Student: The target is exodeoxyribonuclease 7 small subunit: MSQEPPARPDPATLSYEQARAELVDVVQRLEQGAATLEDSLALWERGEALAARCQEWLDGARDRLARVSPASGGATEAPAPAERDR

The starting nanobody is: EVQLVESGGGQVETGGSLRLSCQASGSTIIDYSVAWFRQRPGKEREFVATIFWPGGTITYGSSVKGRFTISRDNAKSTVYLQMNSLKPEDTAVYYCYASRDIEESWGQGTQVTVSS

A model of the two together, with the target as the first chain:
Amino acid sequence: MSQEPPARPDPATLSYEQARAELVDVVQRLEQGAATLEDSLALWERGEALAARCQEWLDGARDRLARVSPASGGATEAPAPAERDR
Amino acid sequence: EVQLVESGGGQVETGGSLRLSCQASGSTIIDYSVAWFRQRPGKEREFVATIFWPGGTITYGSSVKGRFTISRDNAKSTVYLQMNSLKPEDTAVYYCYASRDIEESWGQGTQVTVSS
């Protein structure tokens, strides 16, 4: 019960450097191909979570720079507007 | 729940090109991670290409890298797979797969047949 494939907790706990390094590894494994669809989806889902984690760090750094640097106005980056576009 | 619609499959000669499209019905896929998988005869579905959200990281399976290009057109809420230099080994049913948060969905698949 405690040993299910790590989906949420692992990427959320990683530093930017850790998440980026693992994303590269997951992407390389996905490119090489997995033996089963289940393995490919697990790699893909992990890559998605790692990419999101990396983006969270970058967004956070951007927001911190906006607070100390008047050159950035990051508030307009949110996609909320058109919101999901659709 | 998002409903995906694929189009663009068909029959083409070796060396030809096709462009597949994936759209969400009644919604948008602009903030979804999207992948293409394919199922060749007698094989399991295998990874072909993806464009992740957020960040837009793109990667390809090694057997298609350099020949296939995935792209996203936000204005049309469409993800494309441009397939160039097609080979008979690319013959397969191609599936679009999209995910956001806990939502995930497969399209119905579109057949691509490459004749020699």
């Amino acid at each position: 019960m405690s040993q299910e494939p790590p989906a949420r907790p692992d990427p959320a706990t990683l530093s930017y450097e850790q998440a980026r390094a693992e994303l590269v590894d997951v992407v390389q494994r996905l490119e090489q191909g997995a033996a089963t669809l289940e393995d490919s989806l697990a790699l893909w889902e992990r890559g998605e979570a790692l990419a999101a984690r990396c983006q969270e760090w970058l967004d956070g750094a951007r927001d911190r720079l906006a607070r100390v640097s008047p050159a950035s106005g990051g508030a307009t980056e949110a996609p909320a507007p058109a919101e999901r576009d659709r | 729940e998002v409903q995906l619609v694929e189009s663009g499959g068909g029959q083409v000669e070796t060396g030809g090109s096709l462009r597949l499209s994936c759209q969400a019905s009644g919604s948008t896929i602009i903030d979804y991670s999207v992948a293409w998988f394919r199922q060749r005869p007698g094989k399991e579905r295998e990874f072909v290409a993806t464009i992740f959200w957020p960040g837009g990281t793109i990667t390809y399976g090694s057997s298609v890298k350099g020949r296939f290009t995935i792209s996203r057109d936000n204005a049309k809420s469409t993800v494309y797979l441009q397939m160039n230099s097609l080979k008979p080994e690319d013959t397969a049913v191609y599936y679009c797969y999209a995910s956001r948060d806990i939502e995930e969905s497969w399209g119905q698949g579109t057949q691509v047949t490459v004749s020699s």

Where do they meet?

Tutor: Mainly on the target's helices. Target Trp44 lies among all three binder CDRs, beside acidic Glu45 and Glu48, while target Leu30, Leu37 and Leu41 meet the framework. Numbering is sequential along each chain, without an antibody scheme. All structures and outcomes here are computed estimates, not measurements.

Student: Binder Phe52 in CDR2 touches target Trp44, Gly47, Glu48 and Ala51. What does Phe52→Tyr do?

Tutor: Predicted affinity is about unchanged, so the starting design remains our baseline. Tyrosine keeps those contacts and hydrogen-bonds to Trp44's backbone, perhaps just repaying the cost of burying its hydroxyl.

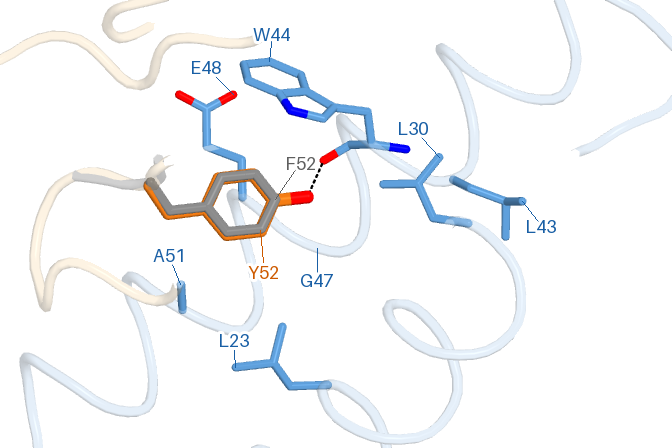
Phe52→Tyr near target Trp44 and Glu48, with the old side chain gray, the new orange and target residues blue. The close-ups each come from a single predicted structure, whose polar contacts are dashed; only those that persist from model to model count as bonds in the text.

Student: And Asp31→Gly, Ser33→Asn and Ala35→Gly in CDR1? Asp31 has no steady partner, Ser33 touches target Trp44 and Glu48, and Ala35 touches Trp44.

Tutor: The predicted loss is large, with no reliable binding arrangement. The mutations may disturb the seat for Trp44, but none can be singled out.

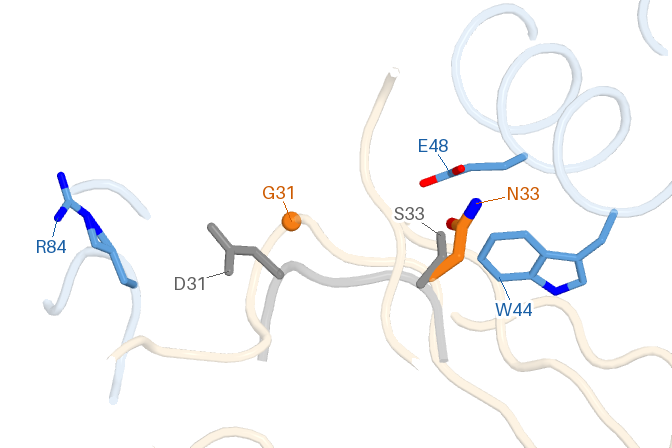
Ser33→Asn and Asp31→Gly overlaid on the baseline, near target Trp44, Glu48 and Arg84.

Student: What about Ser33→Asn, Thr50→Arg and Phe52→Met? All three original residues touch target Trp44, and CDR2's Thr50 hydrogen-bonds to it.

Tutor: This mutant ranks far worse and cannot be placed confidently. Losing a small hydrogen-bonding partner and an aromatic neighbor plausibly disrupts packing around Trp44.

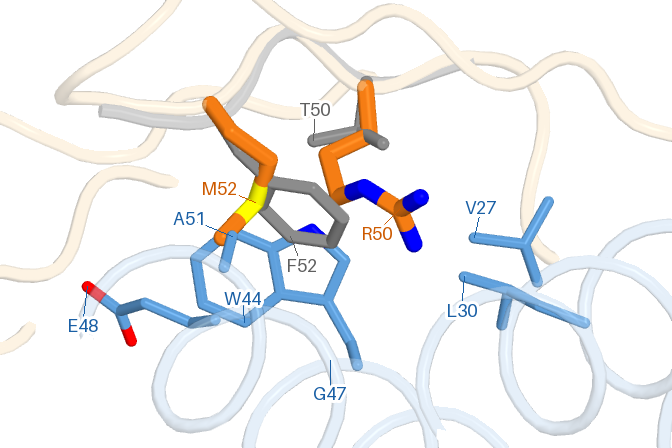
Phe52→Met and Thr50→Arg overlaid on the baseline, near target Leu30 and Trp44.

Student: Ser33→Arg alone, beside target Trp44 and Glu48?

Tutor: It ranks about level and is not kept. Arginine touches both without forming a salt bridge. Binder Phe52 gains contact with target Leu30 while binder Thr59 loses its hydrogen bond to target Glu31, possibly an even trade.

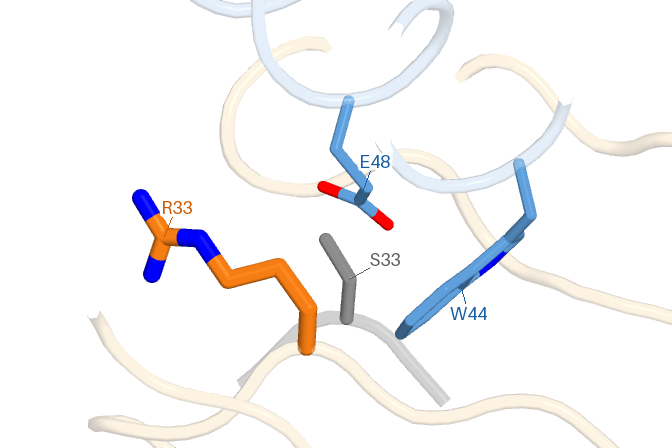
Ser33→Arg beside target Trp44 and Glu48.

Student: Take Ala35→Tyr, against target Trp44, with Thr59→Tyr, where the CDR2 threonine meets target Val27 and Glu31.

Tutor: Predicted affinity falls sharply, and no dependable complex emerges. One or both rings may be too bulky for these positions.

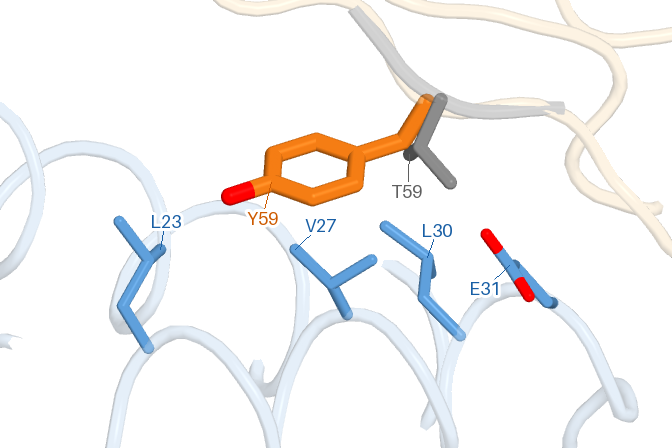
Thr59→Tyr overlaid on the baseline, near target Val27 and Glu31.

Student: How about Ala35→Leu, Phe52→Tyr and Arg100→His? The first two positions touch target Trp44, and CDR3's Arg100 grazes Glu48.

Tutor: The predicted effect is strongly negative, leaving the placement uncertain. Tyr52 alone is tolerated, so crowding by Leu35 is a reasonable suspect, though His100 may contribute.

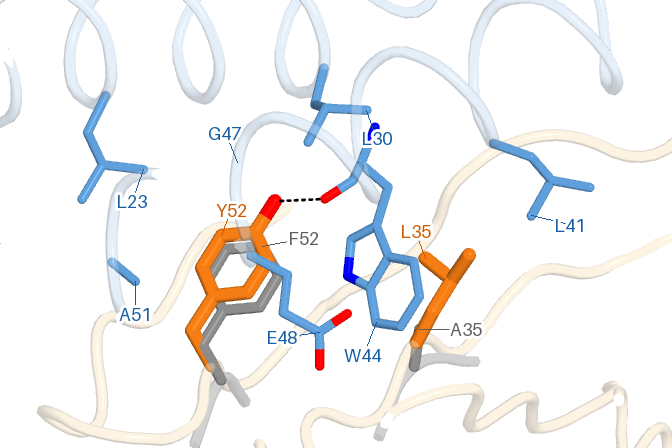
Phe52→Tyr and Ala35→Leu near target Leu41, Trp44 and Glu48.

Student: Ser99 in CDR3 rests against target Trp44 and hydrogen-bonds to Glu48. What happens with Ser99→Gly?

Tutor: Predicted affinity rises, and this becomes the baseline. Glycine only brushes those residues, so the contacts don't explain the gain.

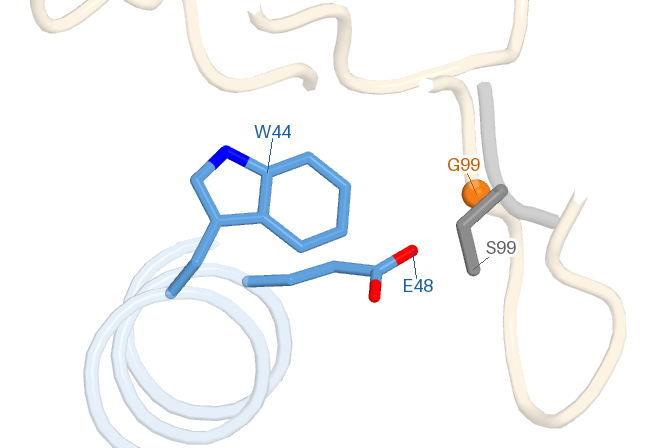
Ser99→Gly beside target Trp44 and Glu48.

Student: On that baseline, what does Ser33→Val do against target Trp44 and Glu48?

Tutor: It brings a large predicted loss, with no trustworthy placement. Since arginine is tolerated on the earlier baseline, branching close to the backbone seems a likelier problem than size alone.

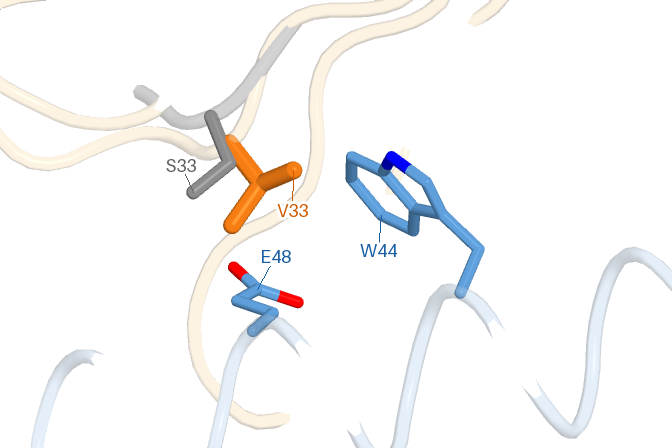
Ser33→Val overlaid on the baseline, beside target Trp44 and Glu48.

Student: And Ser33→Thr, Tyr97→Phe and Arg100→Lys? CDR3's Tyr97 touches target Leu41 and Trp44 and hydrogen-bonds to Glu45, while Arg100's backbone now bonds to Glu48.

Tutor: Predicted affinity is lower. Thr33 and Phe97 preserve the packing, but both hydrogen bonds disappear. Those losses or threonine's valine-like branching could be responsible.

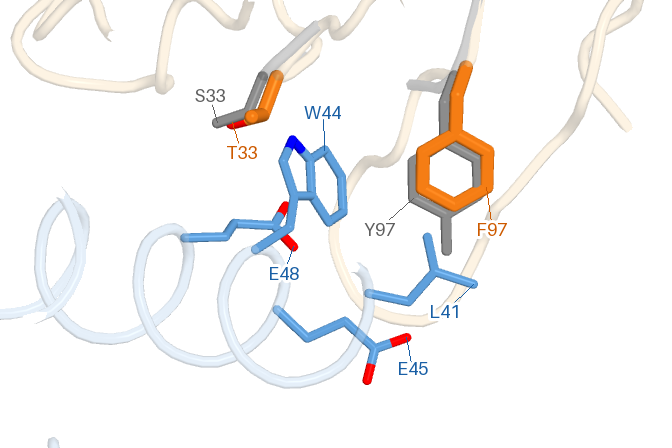
Tyr97→Phe and Ser33→Thr near target Leu41, Trp44, Glu45 and Glu48.

Student: Consider Pro54→Ala, Gly55→Leu and Glu104→Lys. In CDR2, Pro54 touches target Ala52 and Gln55, and Gly55 grazes Gln55. CDR3's Glu104 sits near target Glu45 and Glu48.

Tutor: This mutant ranks better, and all three mutations join the baseline. Ala54 adds target Ala51, while Leu55 lies against Ala51, Cys54 and Gln55, with a backbone hydrogen bond to Gln55. Lys104 touches Trp44 and forms a salt bridge with Glu48. Added packing and relieved charge repulsion may both help.

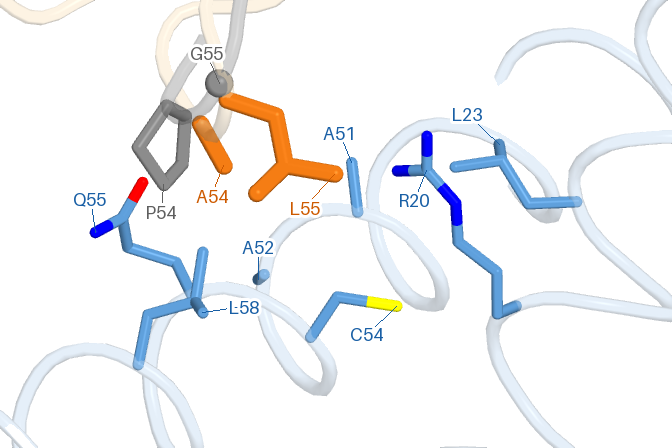
Pro54→Ala and Gly55→Leu near target Ala51, Ala52, Cys54 and Gln55.

Student: What of Asp31→Leu and, in CDR3, Ile102→Ser? Neither original residue has a steady target contact.

Tutor: The predicted effect is positive, and both carry forward. Leu31 meets target Arg84 through packing and a backbone hydrogen bond, binder Lys104 adds contact with Glu45, and Ser102 stays unengaged. The new loop contact may help, though neither mutation is isolated.

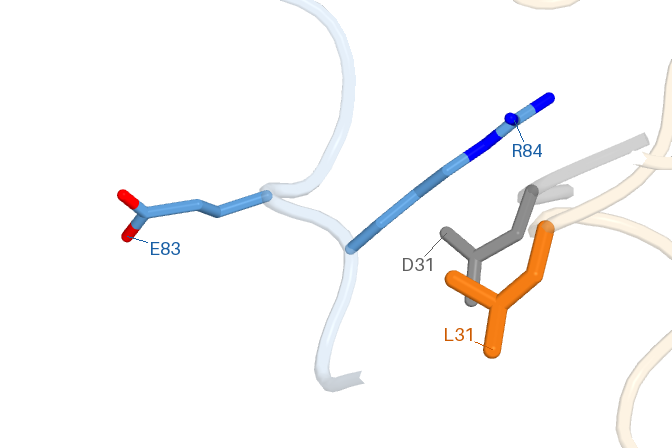
Asp31→Leu near target Glu83 and Arg84.

Student: Binder Trp53, in CDR2, and Arg100 both now touch target Arg84. What about Trp53→Ala with Arg100→Tyr?

Tutor: Predicted affinity hardly moves, and the baseline stands. Both positions disengage, and Lys104 loses Glu45, suggesting these contacts contribute little.

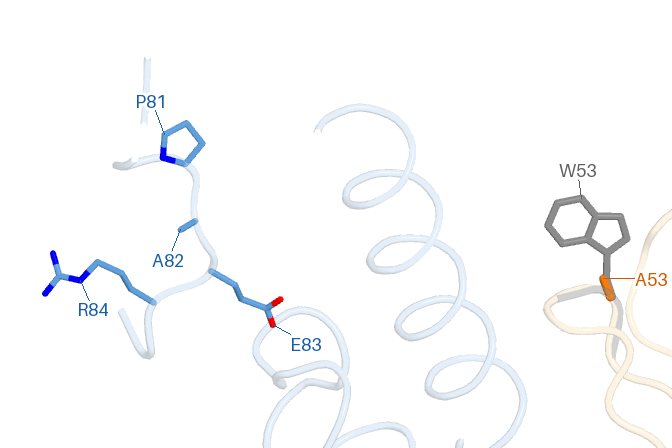
Trp53→Ala near target Ala82 and Arg84.

Student: And Phe52→Trp with Ala54→Tyr? Phe52 now touches target Leu23 besides its original partners, and Ala54 touches Ala51, Ala52 and Gln55.

Tutor: That ranks worse. Trp52 gains target Val27, Leu30 and a hydrogen bond to Trp44's backbone but loses Ala51, while Tyr54 keeps the same partners. The bigger rings may strain the fit despite reaching further.

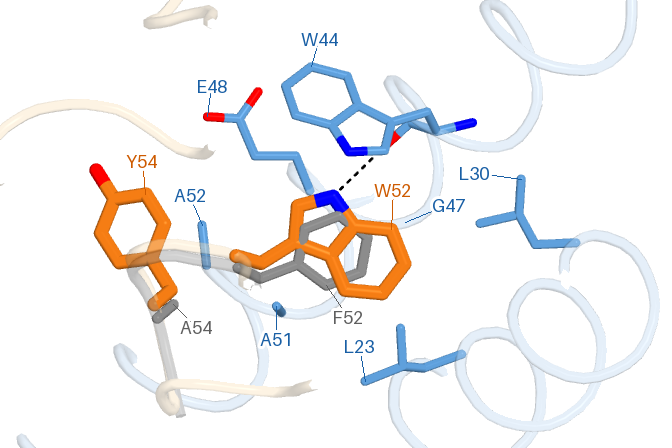
Phe52→Trp and Ala54→Tyr near target Leu30, Trp44 and Ala51.

Student: Asp101 in CDR3 only skims target Glu48 and Arg84. What does Asp101→Gly do?

Tutor: The predicted effect is neutral, so it is not kept. Glycine makes a backbone hydrogen bond to Glu48, perhaps offset by extra flexibility.

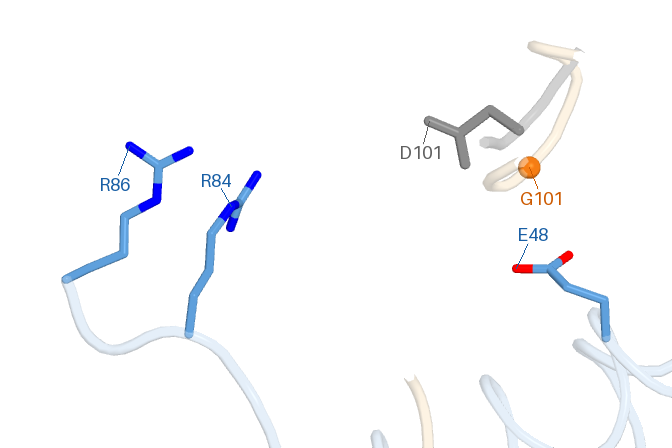
Asp101→Gly near target Glu48, Arg84 and Arg86.

Student: How about Thr50→Arg with Gly99→Asn? Thr50 hydrogen-bonds to target Trp44, which Gly99 scarcely reaches.

Tutor: Predicted affinity is far lower, without a credible bound arrangement. Both mutants containing Arg50 fare this way, suggesting a long charged chain fits poorly there, although it never appears alone.

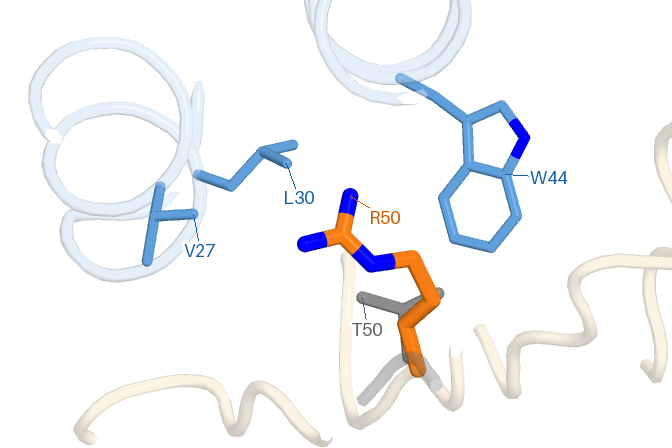
Thr50→Arg overlaid on the baseline, near target Val27, Leu30 and Trp44.

Student: And Phe52→Tyr with Gly99→Gln, both beside target Trp44 and Glu48?

Tutor: They rank about even with the baseline, which stays. Tyr52 hydrogen-bonds to the backbone of both residues, and Gln99 touches Trp44 and bonds to Glu48. Packing lost elsewhere, including binder Ala54 against target Ala52, may cancel any benefit.

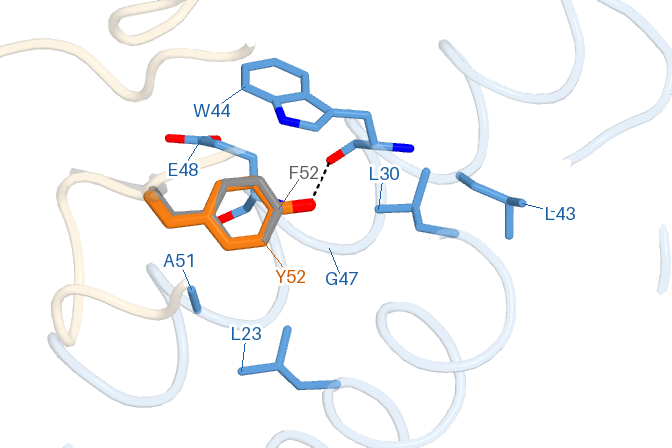
Phe52→Tyr near target Trp44, Gly47 and Glu48.

Student: What about Val34→Leu with Ala54→Asn? CDR1's Val34 grazes target Trp44, and Ala54 meets Ala51, Ala52 and Gln55.

Tutor: There is no clear predicted change, and neither is kept. Both retain their contacts, which may explain the tolerance, though binder Phe52 loses Ala51.

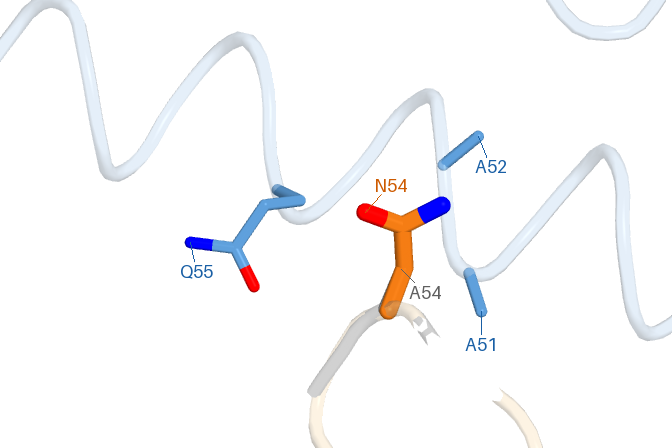
Ala54→Asn near target Ala51, Ala52 and Gln55.

Student: Which design is best overall?

Tutor: The one carrying Asp31→Leu, Pro54→Ala, Gly55→Leu, Ser99→Gly, Ile102→Ser and Glu104→Lys. It ranks far better than the start, with a confidently predicted interface.

Its sequence is: EVQLVESGGGQVETGGSLRLSCQASGSTIILYSVAWFRQRPGKEREFVATIFWALGTITYGSSVKGRFTISRDNAKSTVYLQMNSLKPEDTAVYYCYAGRDSEKSWGQGTQVTVSS

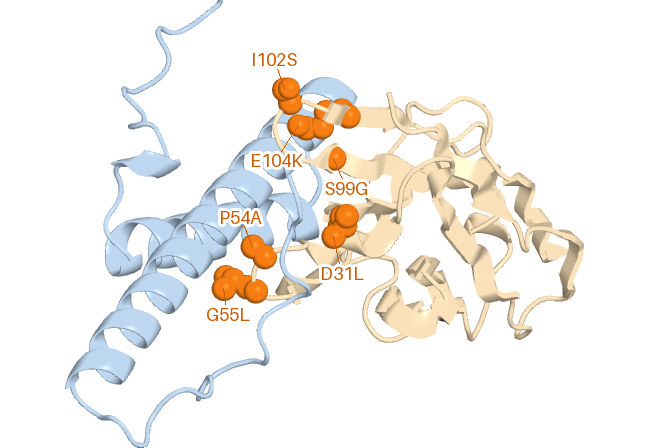
The final complex, with the target pale blue, the binder pale orange and mutated side chains as orange spheres.

Student: So what does this target want from a binder?

Tutor: The predictions favor enclosing target Trp44 with small binder residues, Ser33, Ala35 and hydrogen-bonding Thr50, alongside aromatic Phe52 and Tyr97. Framework Phe37, Phe47 and Trp106 cover the target's leucines, although no mutant tests them. Glycine is preferred to serine at binder position 99, with glutamine tolerated alongside Tyr52.

In combination, the predictions also favor Ala54 and hydrophobic Leu55 against the helix, positive Lys104 near the target's glutamates, and Leu31 by target Arg84, introduced with Ser102. They disfavor valine at 33 and, less certainly because those mutations come in groups, bulk at 35, arginine at 50, and larger rings at 52 and 54 together.